# Editing a minibinder against Kushneria glutaredoxin

The target is glutaredoxin from Kushneria.

Target sequence: MQDNMDQVVRTPQEQADVDQQCRNLALYEYESCPFCRRVLHEIERLSLNIELRNTREDPTAREELREGGGRTTVPCLRITQETGGAHWMYESADIAAWLRQQFG

Starting minibinder: GPIIKIEELSEEEKEKVIKEIAKIILGHRDLIREIYDKEGVDPNNPDAILNAHEKAMHRMSDILGEKYEGFIPVIEAIILAIILEIIKEQQ

This is the structural model for those sequences.
């Protein structure tokens, strides 16, 4: 069993497949946010390449979050769906758990 | 109300808005206490403190609305101060 403290390492093909799956994901965040740091730590541990949307430095990211998710609080993971819509997941613990389930 | 643009405010104006925010959040201290209790906050469990802080942030953001979104880090700090005060009261 993989220790959840250890960084995940994959073969190059496995990593390419994961990178392709992550294209549907974006994390709305800012670096000093303590809740965001929990999620960012998991992203690093899971070796994920997820687009980061900084809501303090990029007003477009903040507006996207307001319009799509309904709140401008962070973190929020946007998960783009096959239907063309998106699921907007709040709560850093839920986001971290979802990422572990999908990519752990 | 219209979104307050923090970058357009003088220091005096920022202080006034911060006091408004603090007054509103303190008026909902019982709600923060409920979240604190439900999350099972323990001074020795930083994850539980973080969970309570985040849930309180979401509830206060709903209450405060978009007017104060330029002050989210301030809101985070005020809520954390209340949570830490609740912890201190129980010791």
């Amino acid at each position: 069993m993989q220790d959840n403290m250890d960084q995940v390492v994959r073969t190059p093909q496995e990593q390419a497949d994961v990178d392709q799956q992550c294209r549907n994901l974006a994390l709305y965040e800012y670096e000093s946010c303590p809740f965001c740091r929990r999620v960012l730590h998991e992203i690093e541990r899971l070796s994920l390449n997820i687009e980061l949307r900084n809501t303090r430095e990029d007003p477009t990211a903040r507006e996207e979050l307001r319009e799509g998710g309904g709140r401008t609080t962070v973190p929020c993971l946007r998960i783009t769906q096959e239907t063309g819509g998106a699921h907007w997941m709040y709560e850093s613990a839920d986001i971290a758990a979802w990422l572990r389930q999908q990519f752990g | 109300g219209p979104i307050i643009k923090i970058e357009e405010l003088s220091e005096e104006e920022k202080e006034k808005v911060i006091k408004e925010i603090a007054k509103i959040i303190l008026g909902h201290r019982d709600l923060i206490r409920e979240i604190y209790d439900k999350e099972g906050v323990d001074p020795n469990n930083p994850d539980a403190i973080l969970n309570a802080h985040e849930k309180a942030m979401h509830r206060m953001s709903d209450i405060l609305g978009e007017k104060y979104e330029g002050f989210i880090p301030v809101i985070e700090a005020i809520i954390l101060a209340i949570i830490l005060e609740i912890i201190k009261e129980q010791q």

Every structure and binding outcome here comes from prediction, and nothing has been measured.

## 1. Positions 50 and 53

What happens with L to F at position 50 and H to Y at position 53? The binder's L50 rests against target P34, F35 and R38, and its H53 also touches F35.

Result: The variant comes out far behind in the prediction, with no reliable binding pose. The larger rings may crowd target F35, though their effects are not separated here. The starting sequence remains the working design.

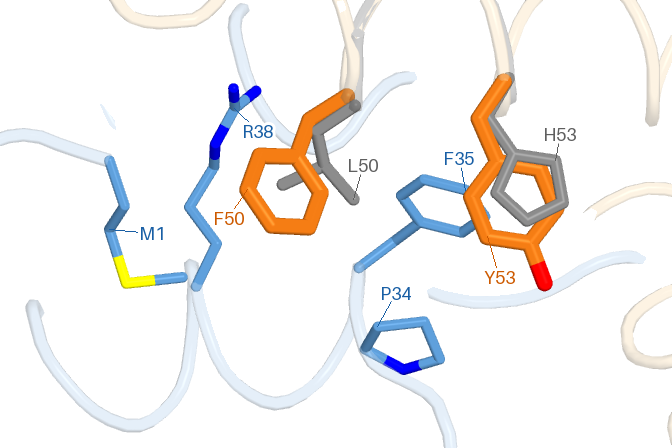
L to F at position 50 and H to Y at position 53 near target P34, F35 and R38, with old side chains gray, new ones orange and target residues blue. The close-ups each come from a single predicted structure, whose polar contacts are dashed; only those that persist from model to model count as bonds in the text.

## 2. Positions 47 and 54

How about D to Q at position 47 with E to Y at position 54? Binder D47 holds target R38 through a salt bridge and a backbone hydrogen bond. Binder E54 lies against target F35, E91 and S92, hydrogen bonding to the serine's side chain and backbone.

Result: The pair is expected to reduce affinity sharply and is dropped. No convincing pose emerges, perhaps because both acidic anchors are gone.

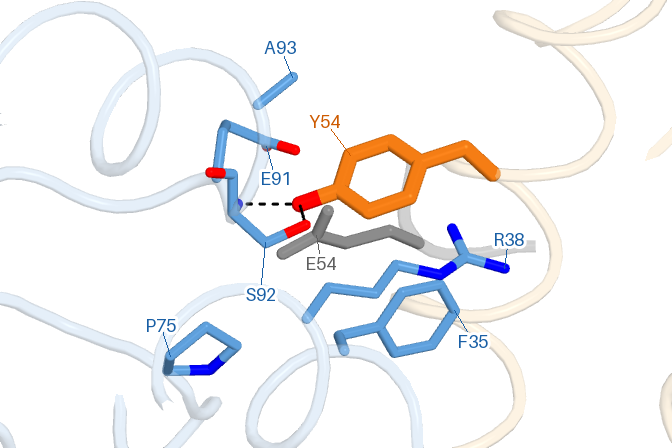
E to Y at position 54 beside target F35, E91 and S92.

## 3. Position 76

What does E to Y at position 76 do? The binder's E76 hydrogen bonds to target Y30 and touches target F35.

Result: This variant falls behind in the prediction and is set aside. The tyrosine still meets target F35 but lacks the bond to Y30, a plausible cost. Binder H58 also switches its hydrogen bond from target E91 to T73.

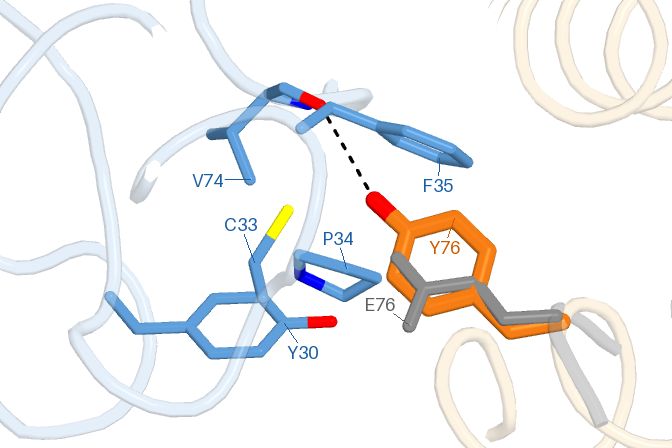
E to Y at position 76 near target Y30, C33, P34 and F35.

## 4. Position 69

Binder E69, in a loop, forms a salt bridge with target R66. What follows from E to R at position 69?

Result: Reduced affinity is expected, so the glutamate stays. The arginine lies against target R62, where like charges probably repel. Binder D62 and E66 also lose their salt bridges, and binder E76 leaves target F35.

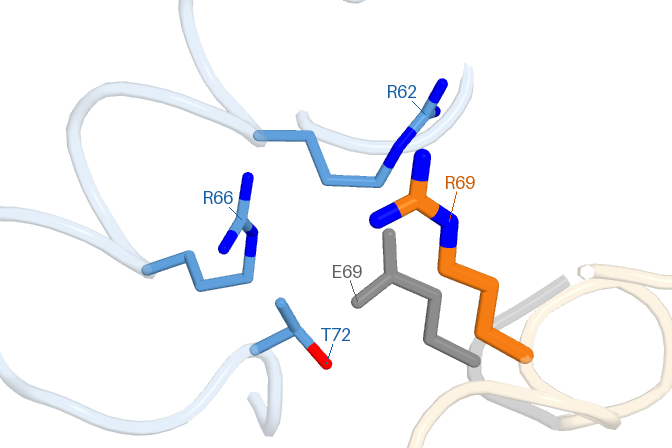
E to R at position 69 with target R62, R66 and T72.

## 5. Positions 61 and 62

How do S to Q at position 61 and D to Y at position 62 fare? In the binder's second helix, S61 grazes target T73, and D62 forms a salt bridge with target R71.

Result: The prediction is essentially level, and neither edit is kept. The glutamine settles against target T73, while the tyrosine finds no lasting partner. Gain and loss may cancel.

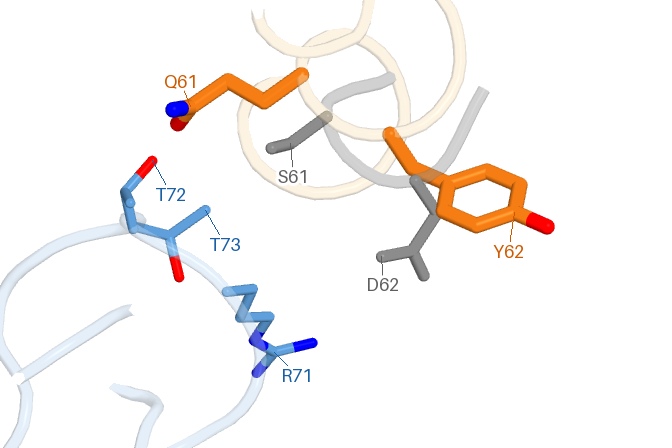
S to Q at position 61 and D to Y at position 62 near target R71, T72 and T73.

## 6. Position 54

What comes of E to D at position 54? This shortens the acid that hydrogen bonds to target S92 by one carbon.

Result: A large drop in affinity is expected, and the edit is discarded. The binder cannot be placed with confidence. Charge alone seems insufficient, and reaching target S92 probably takes glutamate's length.

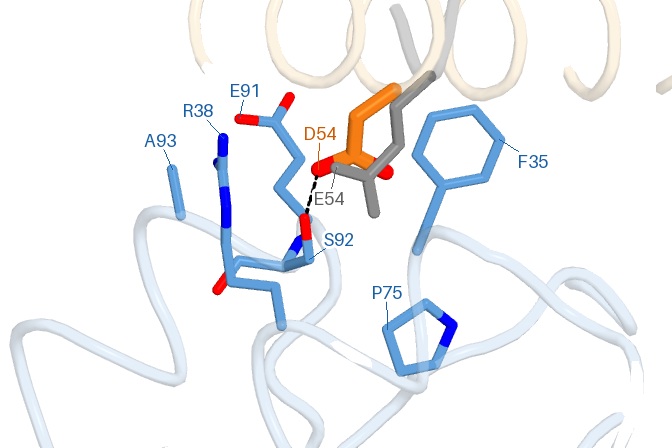
E to D at position 54 near target F35, E91 and S92.

## 7. Position 54

Binder E54 bonds to target S92 but also sits near the negative charge of target E91. What is the effect of E to A at position 54?

Result: Alanine lands far behind in the prediction, without a dependable pose, and is not adopted. Any relief from repulsion appears outweighed by the lost hydrogen bonds and packing.

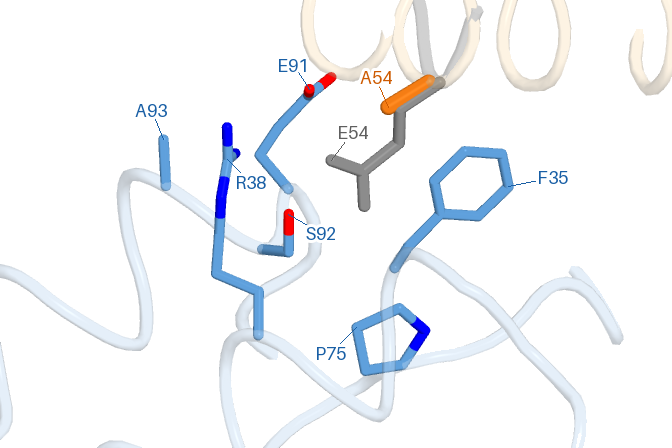
E to A at position 54, overlaid on the earlier pose, with target F35, E91 and S92.

## 8. Positions 51 and 54

What if N to R at position 51 accompanies E to A at position 54? Binder N51 hydrogen bonds to target R38, as binder E54 does to target S92.

Result: Predicted affinity falls far below that of the working design, which stands. The pose is uncertain. The arginine might repel target R38, but the alanine alone already produces a large loss.

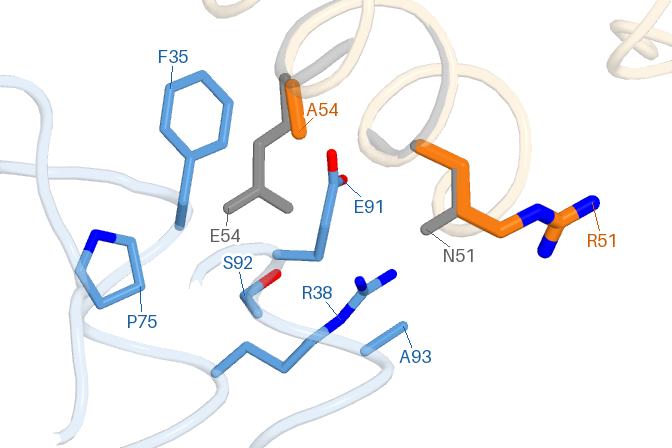
N to R at position 51 and E to A at position 54, overlaid on the earlier pose, with target F35, R38 and S92.

## 9. Position 50

How does L to M at position 50 compare? A flexible, unbranched chain replaces the leucine touching target P34, F35 and R38.

Result: Methionine is expected to reduce affinity, so leucine stays. It reaches target F35 and R38 but misses P34, while binder H58 gains a hydrogen bond to target T73. Leucine's branched shape may fit more snugly.

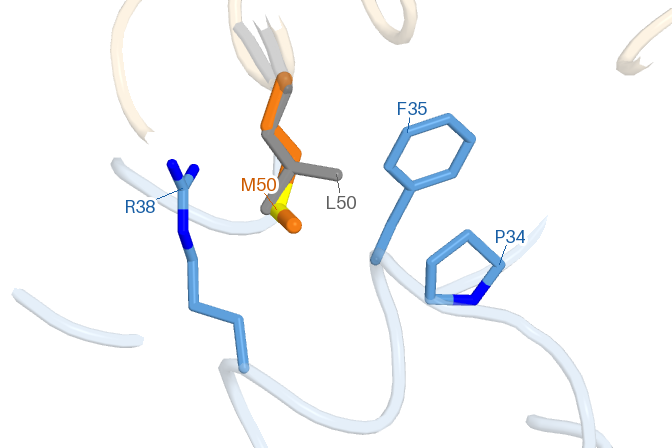
L to M at position 50 against target P34, F35 and R38.

## 10. Position 54

And E to W at position 54? This puts a broad aromatic ring where the glutamate meets target F35, E91 and S92.

Result: The variant trails by a wide margin in the prediction and is dropped. It has no trustworthy pose. Like the other replacements here, tryptophan presumably cannot reproduce glutamate's bonds to target S92.

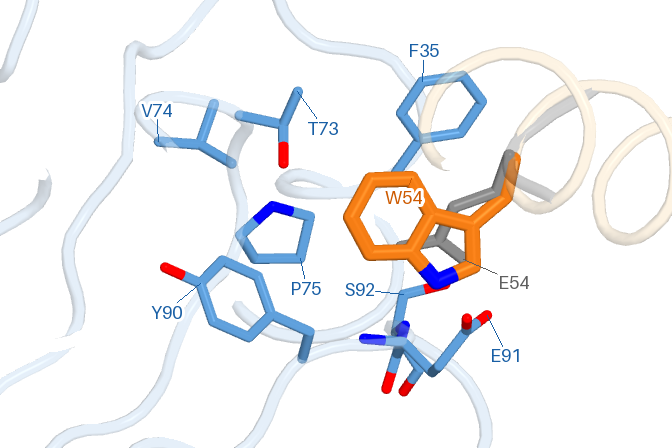
E to W at position 54, overlaid on the earlier pose, with target F35, E91 and S92.

## 11. Position 50

What does L to F at position 50 do alone? The leucine's partners are again target P34, F35 and R38.

Result: It is expected to reduce affinity greatly and is not kept. The ring touches the same residues, and binder E69 gains contact with target R62, but binder D47 loses its backbone hydrogen bond with target R38. The extra bulk may nudge the helix out of place.

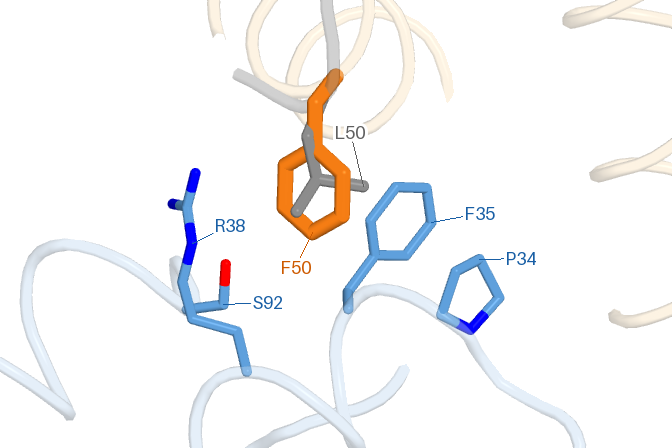
L to F at position 50 among target P34, F35, R38 and S92.

## 12. Position 50

How does that same leucine site, against target P34, F35 and R38, respond to L to W at position 50?

Result: Tryptophan comes out far behind in the prediction, leaving the working design unchanged. No clear pose is found, consistent with a site that has little spare room.

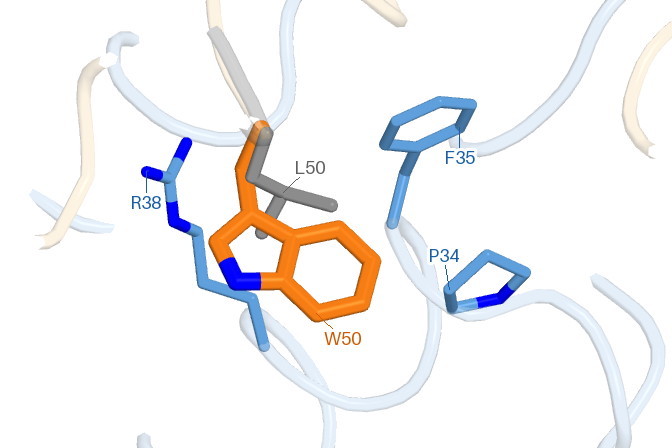
L to W at position 50 beside target P34, F35 and R38.

## 13. Position 58

Binder H58 touches target R71, T73 and E91, hydrogen bonding to the last. What about H to R at position 58?

Result: Expected affinity is about the same, and histidine is retained. The arginine forms a salt bridge with target E91 but lies against target R71, so attraction and repulsion may balance.

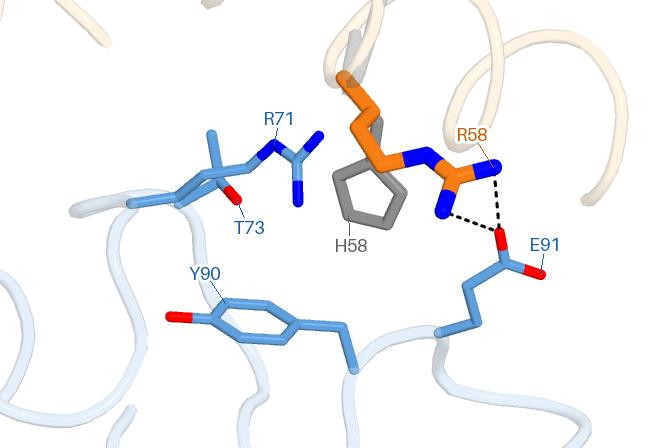
H to R at position 58 with target R71, T73 and E91.

## 14. Position 73

What happens with P to E at position 73? This proline, in the binder's third helix, only brushes target Y30 and R56.

Result: The edit is expected to enhance affinity and enters the working design. The glutamate hydrogen bonds to target S32 and forms a salt bridge with target R56. These links probably outweigh the contact that binder E76 loses with target F35.

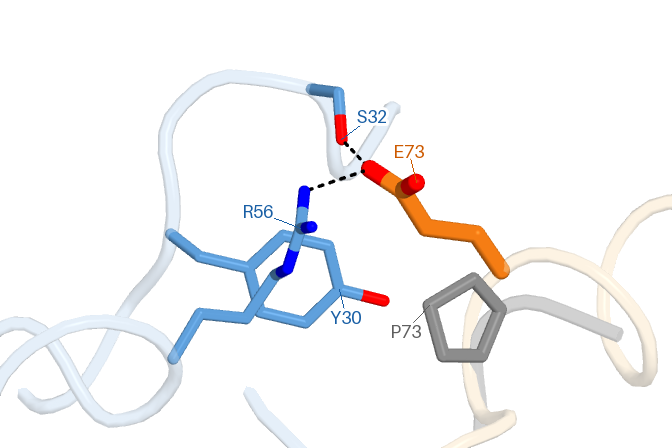
P to E at position 73 near target Y30, S32 and R56.

## 15. Positions 58 and 76

How do H to D at position 58 and E to Y at position 76 fare together? In the working design, H58 now hydrogen bonds to target R71, T73 and E91, and E76 to target Y30.

Result: The pair comes out ahead in the prediction, and both edits carry forward. The tyrosine hydrogen bonds to target Y30 and nestles against Y30, C33, P34 and F35. The aspartate gives up histidine's bonds and sits near the like charge of target E91. Binder E66 gains a salt bridge to target R62, while binder E69 loses its bridge to target R66.

The ring's fit may explain the gain, but neither edit can take sole credit. The same tyrosine falls behind in variant 3, so its value may depend on binder E73, D58 or both.

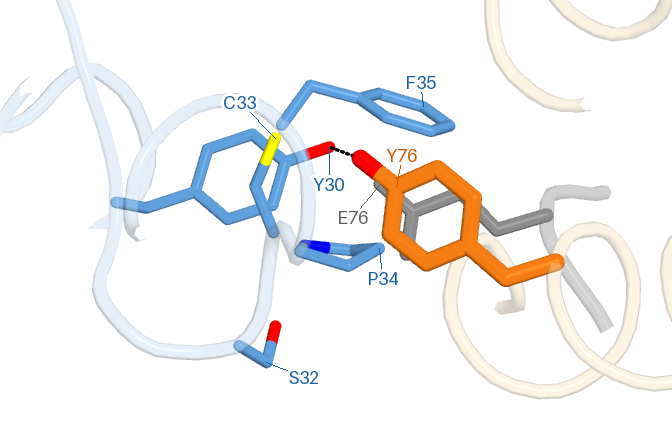
E to Y at position 76 with target Y30, C33, P34 and F35.

## 16. Position 57

Binder M57 leans on target F35 from the second helix. What does M to H at position 57 bring?

Result: Enhanced affinity is expected, making this variant the working design. Histidine touches the same target residue, so the contacts do not explain the gain.

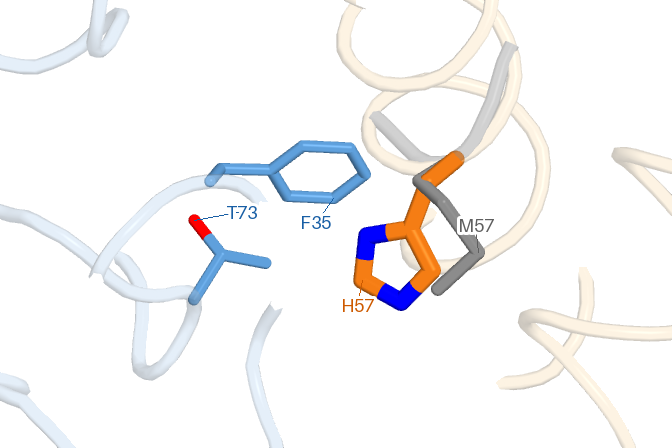
M to H at position 57 beside target F35 and T73.

## 17. Position 66

What follows from E to K at position 66? This binder loop glutamate forms salt bridges with target R62 and R66.

Result: The prediction puts the variant far behind, and it is discarded. Both bridges vanish, and the lysine sits near target R66, which likely repels it. Binder E69 picks up that arginine, but binder E73 loses packing against target S32, and binder Y76 loses its hydrogen bond to target Y30.

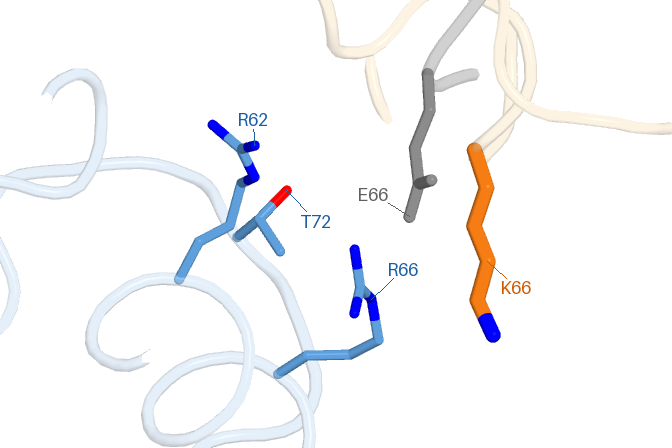
E to K at position 66 near target R62, R66 and T72.

## What this target wants

The best design is variant 16, far ahead of the start in the prediction. It carries M to H at position 57, H to D at position 58, P to E at position 73 and E to Y at position 76.

Final sequence: GPIIKIEELSEEEKEKVIKEIAKIILGHRDLIREIYDKEGVDPNNPDAILNAHEKAHDRMSDILGEKYEGFIEVIYAIILAIILEIIKEQQ

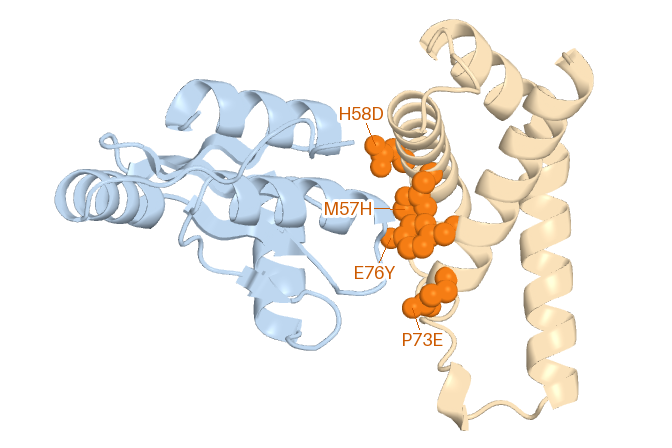
The final complex, with the target pale blue, the binder pale orange and the changed side chains as orange spheres.

On the binder's second helix, the predictions favor glutamate at 54 to reach target S92 and leucine at 50 to fit against target F35 and R38. Binder D47 and N51 give that arginine polar partners, histidines at 53 and 57 touch target F35, and binder K55 pairs with target E91. Position 58 appears more tolerant.

On the third helix, they favor glutamate at 73 for target S32 and R56. Alongside it and aspartate at 58, tyrosine at 76 suits the patch formed by target Y30, C33, P34 and F35. The loop does best with acids at 66 and 69, facing target R62 and R66.

The predictions argue against positive charges at those loop positions, methionine or large rings at 50, and every replacement tried for the glutamate at 54.